Target, GTP-dependent dephospho-CoA kinase from Thermoproteaceae: MSETNHPRLILRSKRARALMALPFAISIPRDPPDSIMIARELFNDFKLSIIATVGDVVSLNVATYWRRPDLRVIDLNTRRGTVIQHSDMDGVVYRVRNERSTLSYESFNIMRSAYANVLSGNRVTIIVDGEEDLLAIPAVLEAPGNTGILYGLYTGYLVLIPAVNEYKILMLKLLTLLDRDECETLRNCNSVNNYGWKNS

Starting binder, a 120-residue nanobody: QVQLVESGGGLVQAGGSLRLSCAASGFTISISINAWYRQAPGKQRELVAAILPSGRTLYADFVKGRFTISRGNAKNTVYLQMNSLSVEDTAVYYCATLRVVGRPLEELYWGQGTQVTVSS

Co-folded model of the target and the binder:
């Protein structure tokens, strides 16, 4: 079957997850509070004034050892398992469904709206029903240039991504370059197209 | 079947302008990340510009200010307006779409490319 006249089709959510696991940005291999103190110094060095956190633990640590993030992305399960005072939920709250290993176009629209609210002086919380890790991608791509995005790696590192154009372009390039190995695990590449999809 | 078809390339004098079009079929472009890449002979393919589902645009540093990416939702088409062209802009320009609709985030499509040649 010839596919020479059309682009090859495959990017897996595992590749987007692999991107966010790469230390392509600033990795801080310290425990809090030291990790947060170093992040704060780096914010000053890069002239970042908007704090965006992705993940419950990093959001709590930044609020505890520095200040409440301007934008925080948390999941529903950790919120249920952590006592969060009502005052921590003030400001604008968005709710998004993001099933495991997926990323929806709605997350980009929600993130753009979230940052517009941050720029208007509001604190914003995005509550994710599902998996929040991949929301780091729209959190970087939609951010104003003076934003620092903080998230945790599985390795225990704290990662800072300054949302300057260079990091956004690098993220896009890595998303497309990771696609280059797309069919090693997808000998049945067309099987994804055979499933019915629900609008979430 | 998803299809991307580029058009609008050609020969242009340095300082001139071209408008590239990427007509999409089989999906809705407004819910995808749409990008233009280029590849000069003997060089690696490089990102030129992208437009996100939100409408936010991103540009590589070397083209910012001269090129504008946009999208016509009614025509399901992505555009690249290229002004102030120089010889260094000579390349094959490719439209790419990364679909972020539904599950999974895995669908990257490329067009066939359109040649842009800038003469001095």
């Amino acid at each position: 079957m010839s596919e020479t006249n059309h682009p090859r089709l495959i990017l897996r959510s595992k590749r987007a997850r692999a991107l966010m696991a790469l230390p392509f940005a600033i990795s801080i291999p310290r425990d809090p509070p030291d990790s947060i103190m170093i992040a704060r110094e780096l914010f000053n060095d890069f002239k970042l004034s908007i704090i965006a956190t992705v993940g419950d633990v990093v959001s709590l640590n930044v609020a505890t050892y520095w200040r409440r993030p301007d934008l925080r992305v948390i999941d529903l399960n950790t919120r249920r398992g952590t006592v969060i005072q009502h005052s921590d939920m003030d400001g604008v709250v968005y709710r998004v469904r993001n099933e495991r290993s997926t990323l929806s176009y709605e997350s980009f629209n929600i993130m753009r709206s979230a940052y517009a609210n941050v720029l208007s002086g509001n604190r914003v919380t995005i509550i994710v029903d599902g998996e929040e890790d991949l929301l780091a991608i729209p959190a970087v791509l939609e951010a104003p240039g003076n934003t620092g995005i903080l998230y945790g790696l599985y390795t225990g590192y704290l990662v800072l991504i300054p949302a300057v154009n260079e990091y956004k372009i690098l993220m896009l390039k890595l998303l497309t370059l990771l696609d280059r190995d797309e069919c090693e695990t997808l000998r049945n590449c067309n099987s994804v197209n055979n499933y019915g999809w629900k609008n979430s | 079947q998803v299809q991307l078809v580029e058009s609008g390339g050609g020969l242009v004098q340095a300082g001139g302008s071209l408008r590239l079009s990427c007509a999409a079929s089989g999906f809705t472009i407004s819910i995808s990340i749409n990008a233009w890449y280029r590849q000069a002979p003997g060089k690696q393919r490089e990102l030129v510009a992208a437009i996100l589902p939100s409408g936010r645009t991103l540009y590589a540093d070397f083209v910012k200010g001269r090129f504008t990416i946009s999208r016509g939702n009614a025509k399901n088409t992505v555009y690249l307006q290229m002004n102030s062209l120089s010889v260094e802009d000579t390349a094959v320009y490719y439209c790419a779409t990364l679909r972020v609709v539904g599950r999974p985030l895995e669908e990257l499509y490329w067009g066939q490319g359109t040649q842009v040649t800038v003469s001095s």

The site was largely helical, with hydrophobic target residues (Tyr105, Phe108, Leu141, Ile169, Leu172) beside charged ones (Arg112, Glu142, Lys168). All three CDR loops and part of the framework contacted it. Numbering is sequential along each chain and follows no antibody scheme.

Nothing was measured; all structures and outcomes were computed predictions. Each design was made from the best so far, called the reference, and its changes were kept only if it ranked higher.

## Design 1: E106G/L108I

In CDR3, Glu106 had touched target Arg12 and hydrogen-bonded to Ser13, while Leu108 lay against target Thr176. The variant's predicted affinity stayed level with the reference. Gly106 lost the hydrogen bond, and Ile108 met target Thr176 and Asp179 in a shifted pose, so losses and gains may have balanced.

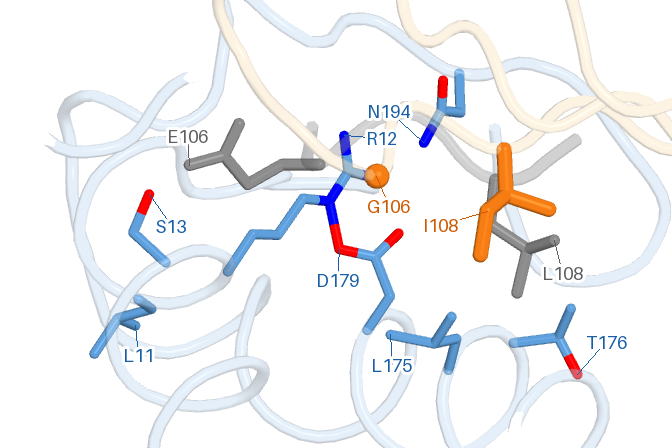
E106G/L108I, with old side chains gray, new ones orange, and target residues including Arg12, Ser13 and Thr176 blue. The close-ups each come from a single predicted structure, whose polar contacts are dashed; a bond that most other predictions lack is treated as absent in the text.

## Design 2: L98V/V101T

CDR3 residues Leu98 and Val101 had only grazed target Leu175 and Tyr105, respectively. Under L98V/V101T, computed affinity went up, and this design became the reference. Val98 and Thr101 made equally faint contacts, with target Thr176 and Leu103. The benefit may have been indirect, since the pose shifted and framework Arg45 reached target Trp197.

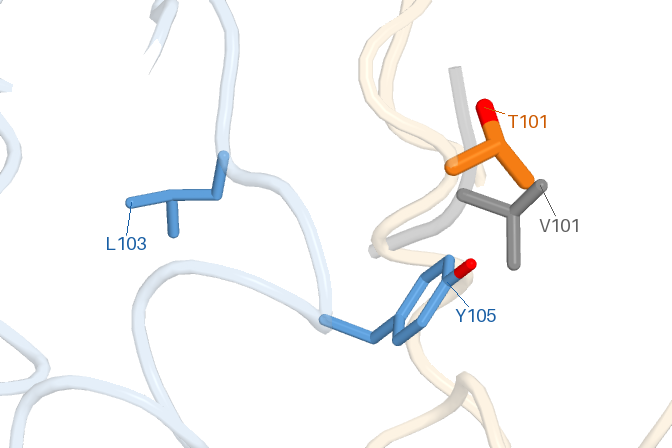
V101T with target Leu103 and Tyr105.

## Design 3: S54Y/R56N

In CDR2, Ser54 had hydrogen-bonded to target Arg112 and Glu142, and Arg56 had formed a salt bridge with that glutamate. The variant was modelled as a compromised binder. Tyr54 added contacts with target Tyr105 and Asn109 but no longer bonded to Glu142, to which Asn56 offered only a neutral hydrogen bond. Extra packing apparently could not replace the polar pairing.

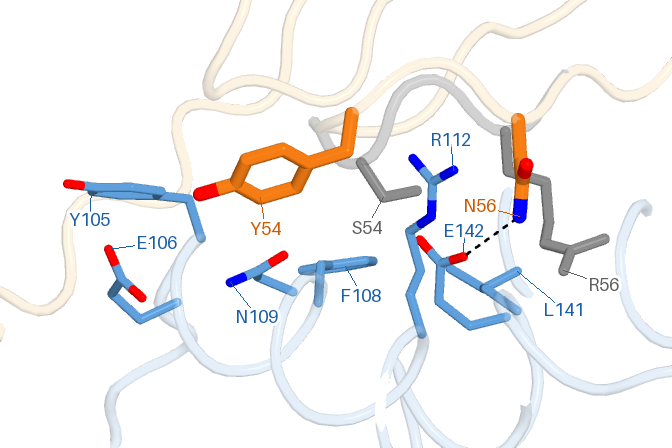
S54Y/R56N with target Phe108, Arg112 and Glu142.

## Design 4: G102A/L105V

Binder Gly102 had shared a backbone hydrogen bond with target Leu103, and Leu105 had rested on target Ile10. The variant's expected affinity sank below the reference. Ala102 lost that bond, and Val105 scarcely reached Ile10. Glycine's flexibility, leucine's length or both may have mattered.

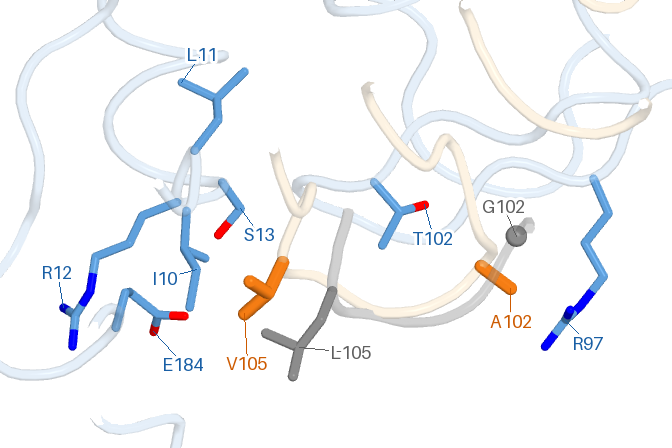
G102A/L105V with target Ile10, Leu11 and Thr102.

## Design 5: P53I/T101V/R103S

CDR2 Pro53 had sat against target Tyr105 and Phe108, whereas CDR3 Thr101 and Arg103 merely brushed target Leu103 and Thr102. Under these changes, predicted affinity went down sharply. The binder could not be placed reliably, leaving no contacts to interpret. Proline may have shaped CDR2 against the aromatic pair, but its effect was not isolated.

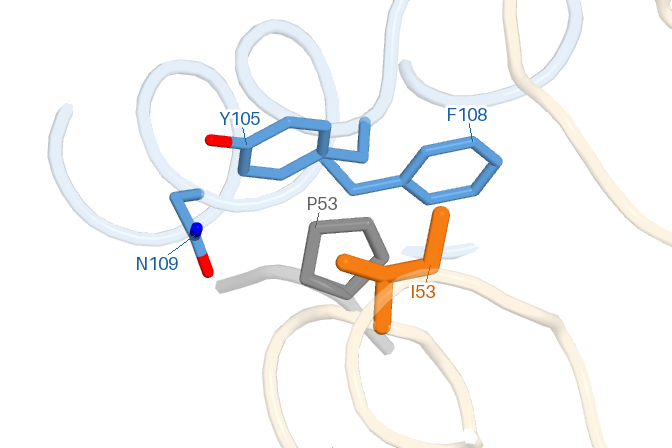
P53I with target Tyr105, Phe108 and Asn109.

## Design 6: I33R/G55K/E107M

CDR1 Ile33 had contacted target Phe108, CDR2 Gly55 had skimmed target Arg112, and CDR3 Glu107 had formed a salt bridge with target Arg8. The variant was predicted to be a severely compromised binder. No dependable pose emerged. Positive charge beside hydrophobic Phe108 or cationic Arg112 was a plausible cause, as was removing the salt bridge.

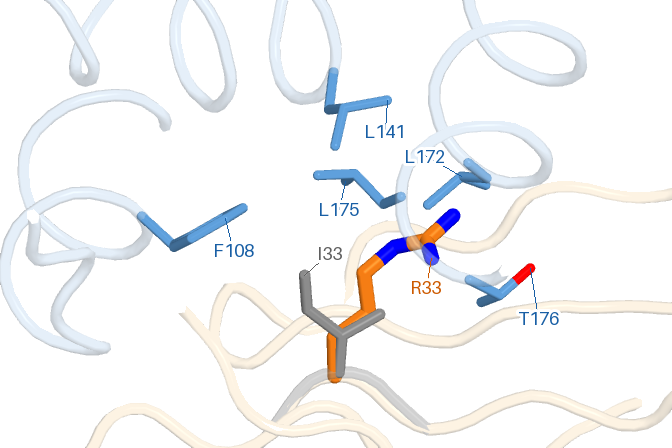
I33R laid onto the reference pose, with target Phe108, Leu141 and Leu172.

## Design 7: R103Q/P104Y

Binder Arg103 and Pro104 had made only light contact around target loop residue Thr102. The variant's computed affinity rose above the reference, which it replaced. Gln103 formed a backbone hydrogen bond with target Tyr105, and Tyr104 lay against target Glu99, Thr102 and Ser104. In the shifted pose, binder Leu105 also bonded to the backbone of target Leu103, suggesting that closer pairing of the two loops helped.

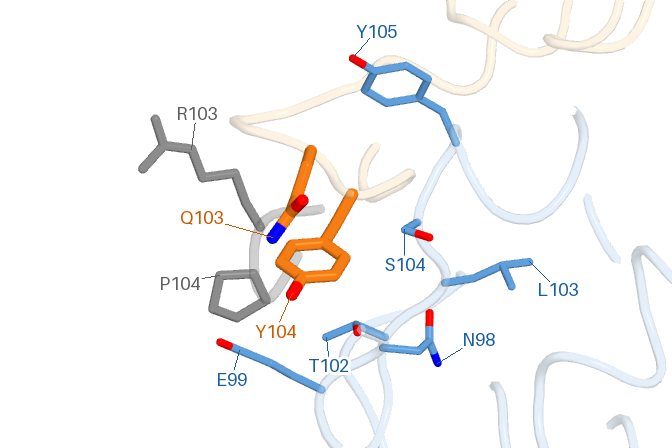
R103Q/P104Y with target Glu99, Thr102 and Tyr105, the old binder laid onto the new pose.

## Design 8: L105K/E107G

Binder Leu105 had nestled among target Leu11, Leu103, Tyr105 and Phe108, while Glu107 touched target Pro7. Under L105K/E107G, modelled affinity went down. Neither new residue held a stable contact, and binder Gln103 lost its backbone bond. A charged lysine probably suited this hydrophobic patch poorly, although the glycine may also have loosened CDR3.

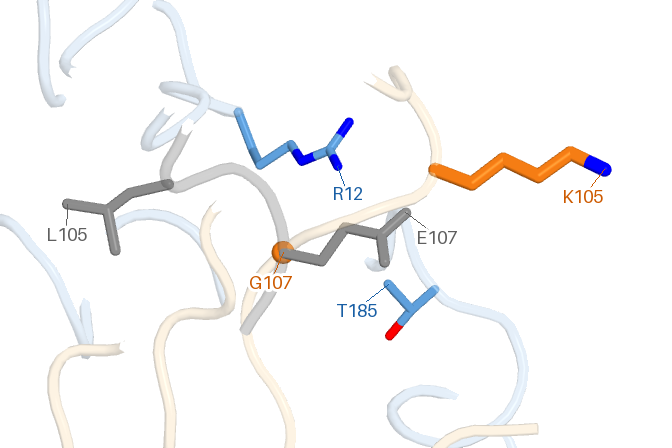
L105K/E107G with target Arg12 and Thr185, the old binder laid onto the new pose.

## Design 9: V98Y/Q103P/E106Q

Binder Val98 had touched target Ile10, Gln103 had bonded to target Tyr105, and Glu106 had engaged target Ile10 by its backbone and Arg12 by a salt bridge. The variant behaved as a weaker binder in the prediction. Tyr98 hydrogen-bonded to target Leu175 and Pro103 kept the backbone bond, but Gln106 lost both interactions. That loss, or framework Tyr37 and Leu47 shedding contacts as the pose moved, may have been responsible.

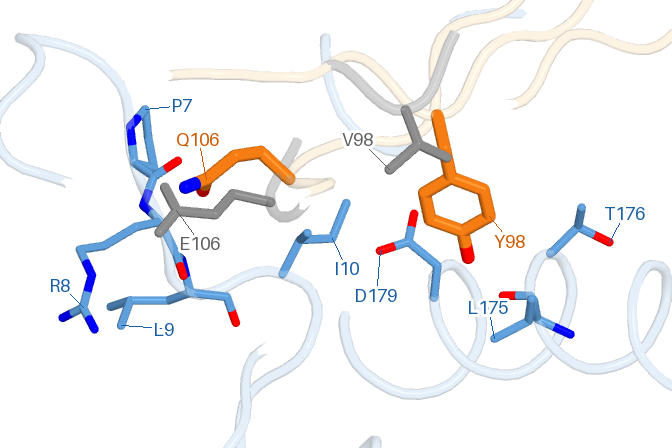
V98Y/E106Q with target Ile10, Leu175 and Thr176.

## Design 10: V100Y/Y104L

Binder Val100 had leaned on target Tyr105, and Tyr104 on target Glu99, Thr102 and Ser104. The variant's predicted affinity sank far below the reference. Tyr100 met target Leu103 instead, Leu104 only grazed target Thr102, and Gln103 lost its backbone bond. The redistributed bulk may have pushed CDR3 out of register.

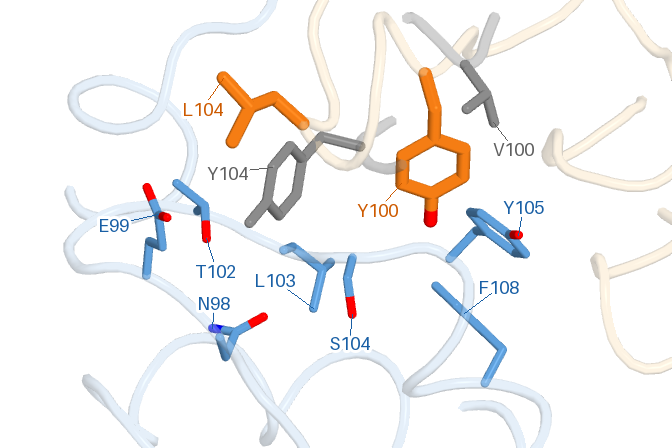
V100Y/Y104L with target Thr102, Leu103 and Tyr105.

## Design 11: R56N/E106Q

Binder Arg56 and Glu106 had formed salt bridges with target Glu142 and Arg12, respectively. Under R56N/E106Q, expected affinity dropped steeply. Asn56 hydrogen-bonded to target Arg112 and Glu142, while Gln106 found no lasting partner. Neutral amides apparently could not stand in for both charged groups at once.

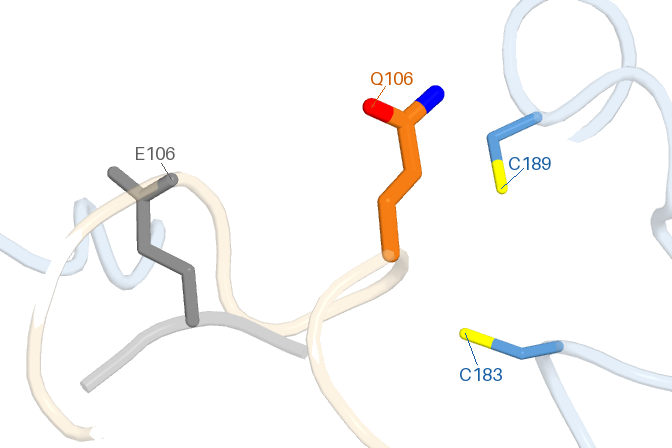
E106Q with target Cys183 and Cys189, the old binder laid onto the new pose.

## Design 12: A50M/L105T

CDR2 Ala50 had just reached target Leu172, and CDR3 Leu105 had occupied the patch around target Leu103 and Phe108. The variant was modelled as a much poorer binder. Its placement was too uncertain to show why. Methionine may have crowded the interface, or the smaller, polar threonine may have left the patch unfilled.

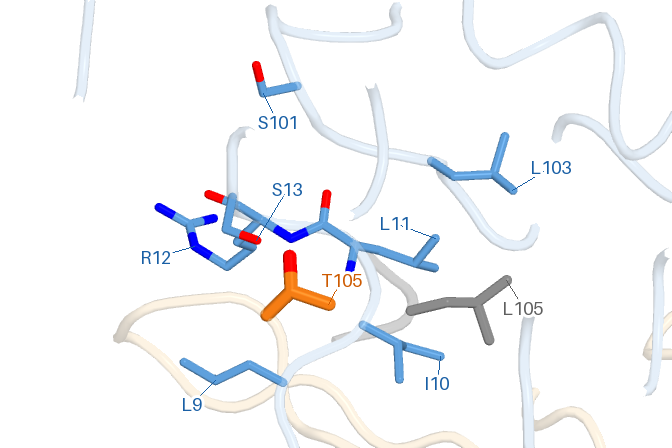
L105T laid onto the reference pose, with target Ile10, Leu11 and Leu103.

## Design 13: Y104A/L105I

Binder Tyr104 had lain along the target loop around Thr102, and Leu105 had packed against and bonded to target Leu103. The variant's computed affinity fell far below the reference. Ala104 kept only glancing contacts, and Ile105 lay against target Ile10 and Leu11. Losing the ring, branching the side chain nearer the backbone, or both may have disturbed the loop pairing.

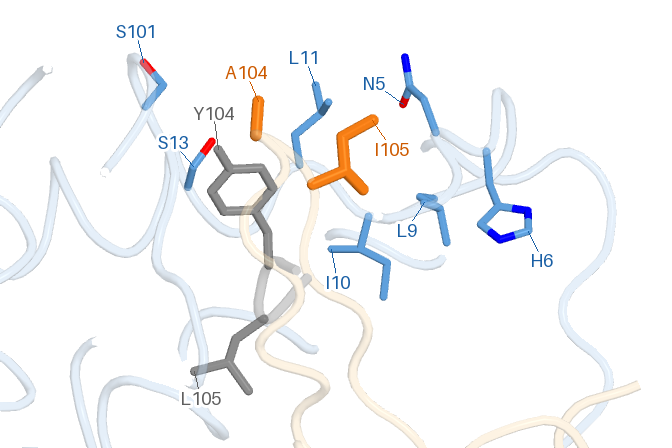
Y104A/L105I with target Ile10, Leu11 and Ser101, the old binder laid onto the new pose.

## Design 14: V100L/Y104P/L108A

Binder Val100 had touched target Tyr105, Tyr104 the target loop around Thr102, and Leu108 target Arg8, Ile10 and Thr176. The variant was predicted to be an improved binder and became the reference. Leu100 spanned target Leu103, Ser104, Tyr105 and Phe108 and bonded to the Tyr105 backbone. Pro104 retained target Thr102, and Ala108 target Thr176. As the pose shifted, binder Gly102 regained its bond to target Leu103, and Ile33 returned to target Phe108. This arrangement probably outweighed the lost contacts, though no single change could be credited.

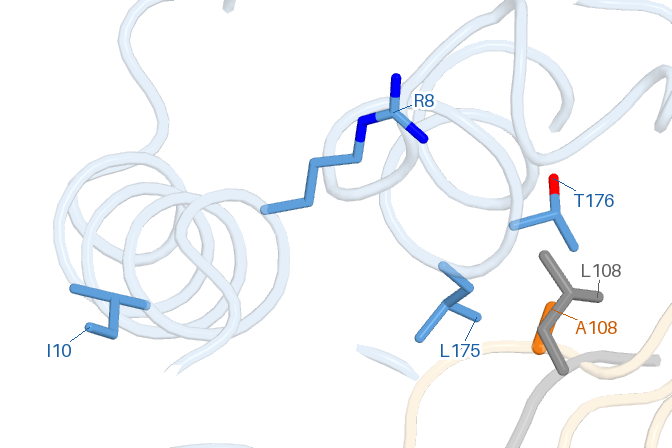
L108A with target Arg8, Ile10 and Thr176.

## Design 15: S54K/R56K/Y59F

Binder Ser54 and Arg56 had both held target Glu142, and the Tyr59 backbone had bonded to target Asn165. The variant's expected affinity sank far below the reference. No trustworthy pose was obtained. The lysines may have disrupted bonding to Glu142 while adding charge near target Arg112, whereas phenylalanine could in principle have kept a backbone bond.

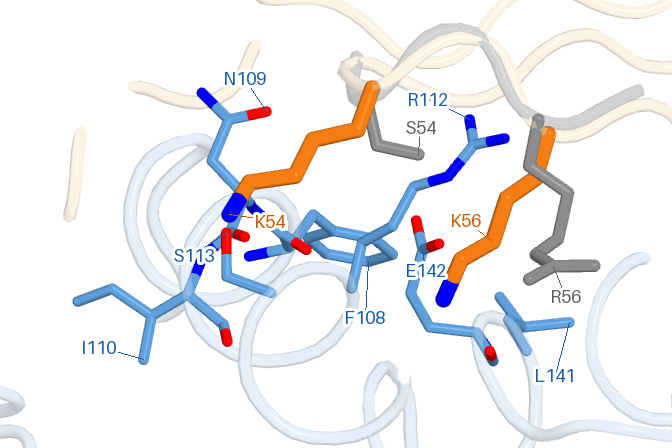
S54K/R56K laid onto the reference pose, with target Phe108, Arg112 and Glu142.

## Overall ranking and target preferences

Design 14 ranked best, with predicted binding far better than the start. Its net changes were L98V/V100L/V101T/R103Q/L108A, position 104 having returned to proline.

Final sequence: QVQLVESGGGLVQAGGSLRLSCAASGFTISISINAWYRQAPGKQRELVAAILPSGRTLYADFVKGRFTISRGNAKNTVYLQMNSLSVEDTAVYYCATVRLTGQPLEEAYWGQGTQVTVSS

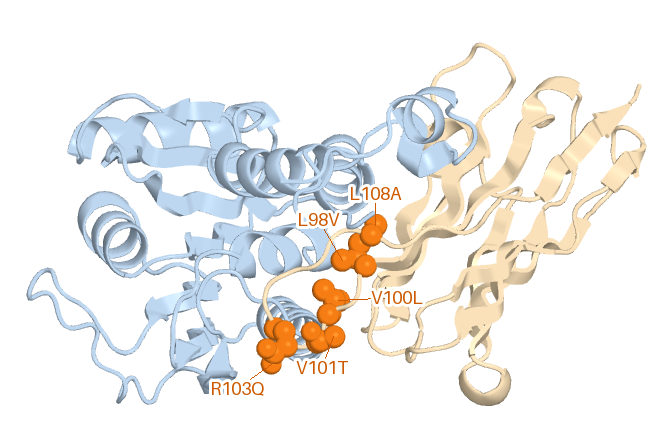
The final complex, with the target pale blue, the binder pale orange and side chains differing from the start as orange spheres.

The predictions favored nonpolar cover for target Tyr105 and Phe108, supplied by binder Ile31, Ile33, Leu52, Pro53 and Leu100. Binder Leu47, Ala50 and Leu58 covered target Leu172, while binder Tyr37, Val98, Ala108 and Trp110 gathered around target Thr176. At target Glu142, the preferred partners were a small hydrogen-bonding serine at binder position 54 and arginine at 56. In CDR3, the best design used Gly102 and Leu105 to pair backbones with the target loop, with Leu105 also resting on target Leu134; position 104 did not require an aromatic ring.

The predictions disfavored every design that replaced binder Leu105, Arg56 or Ser54, as well as those that removed Pro53, enlarged Ala50, put tyrosine at 98 or 100, or added positive charge at 33 and 55. Because changes always came in groups, these preferences for individual positions remain inferences.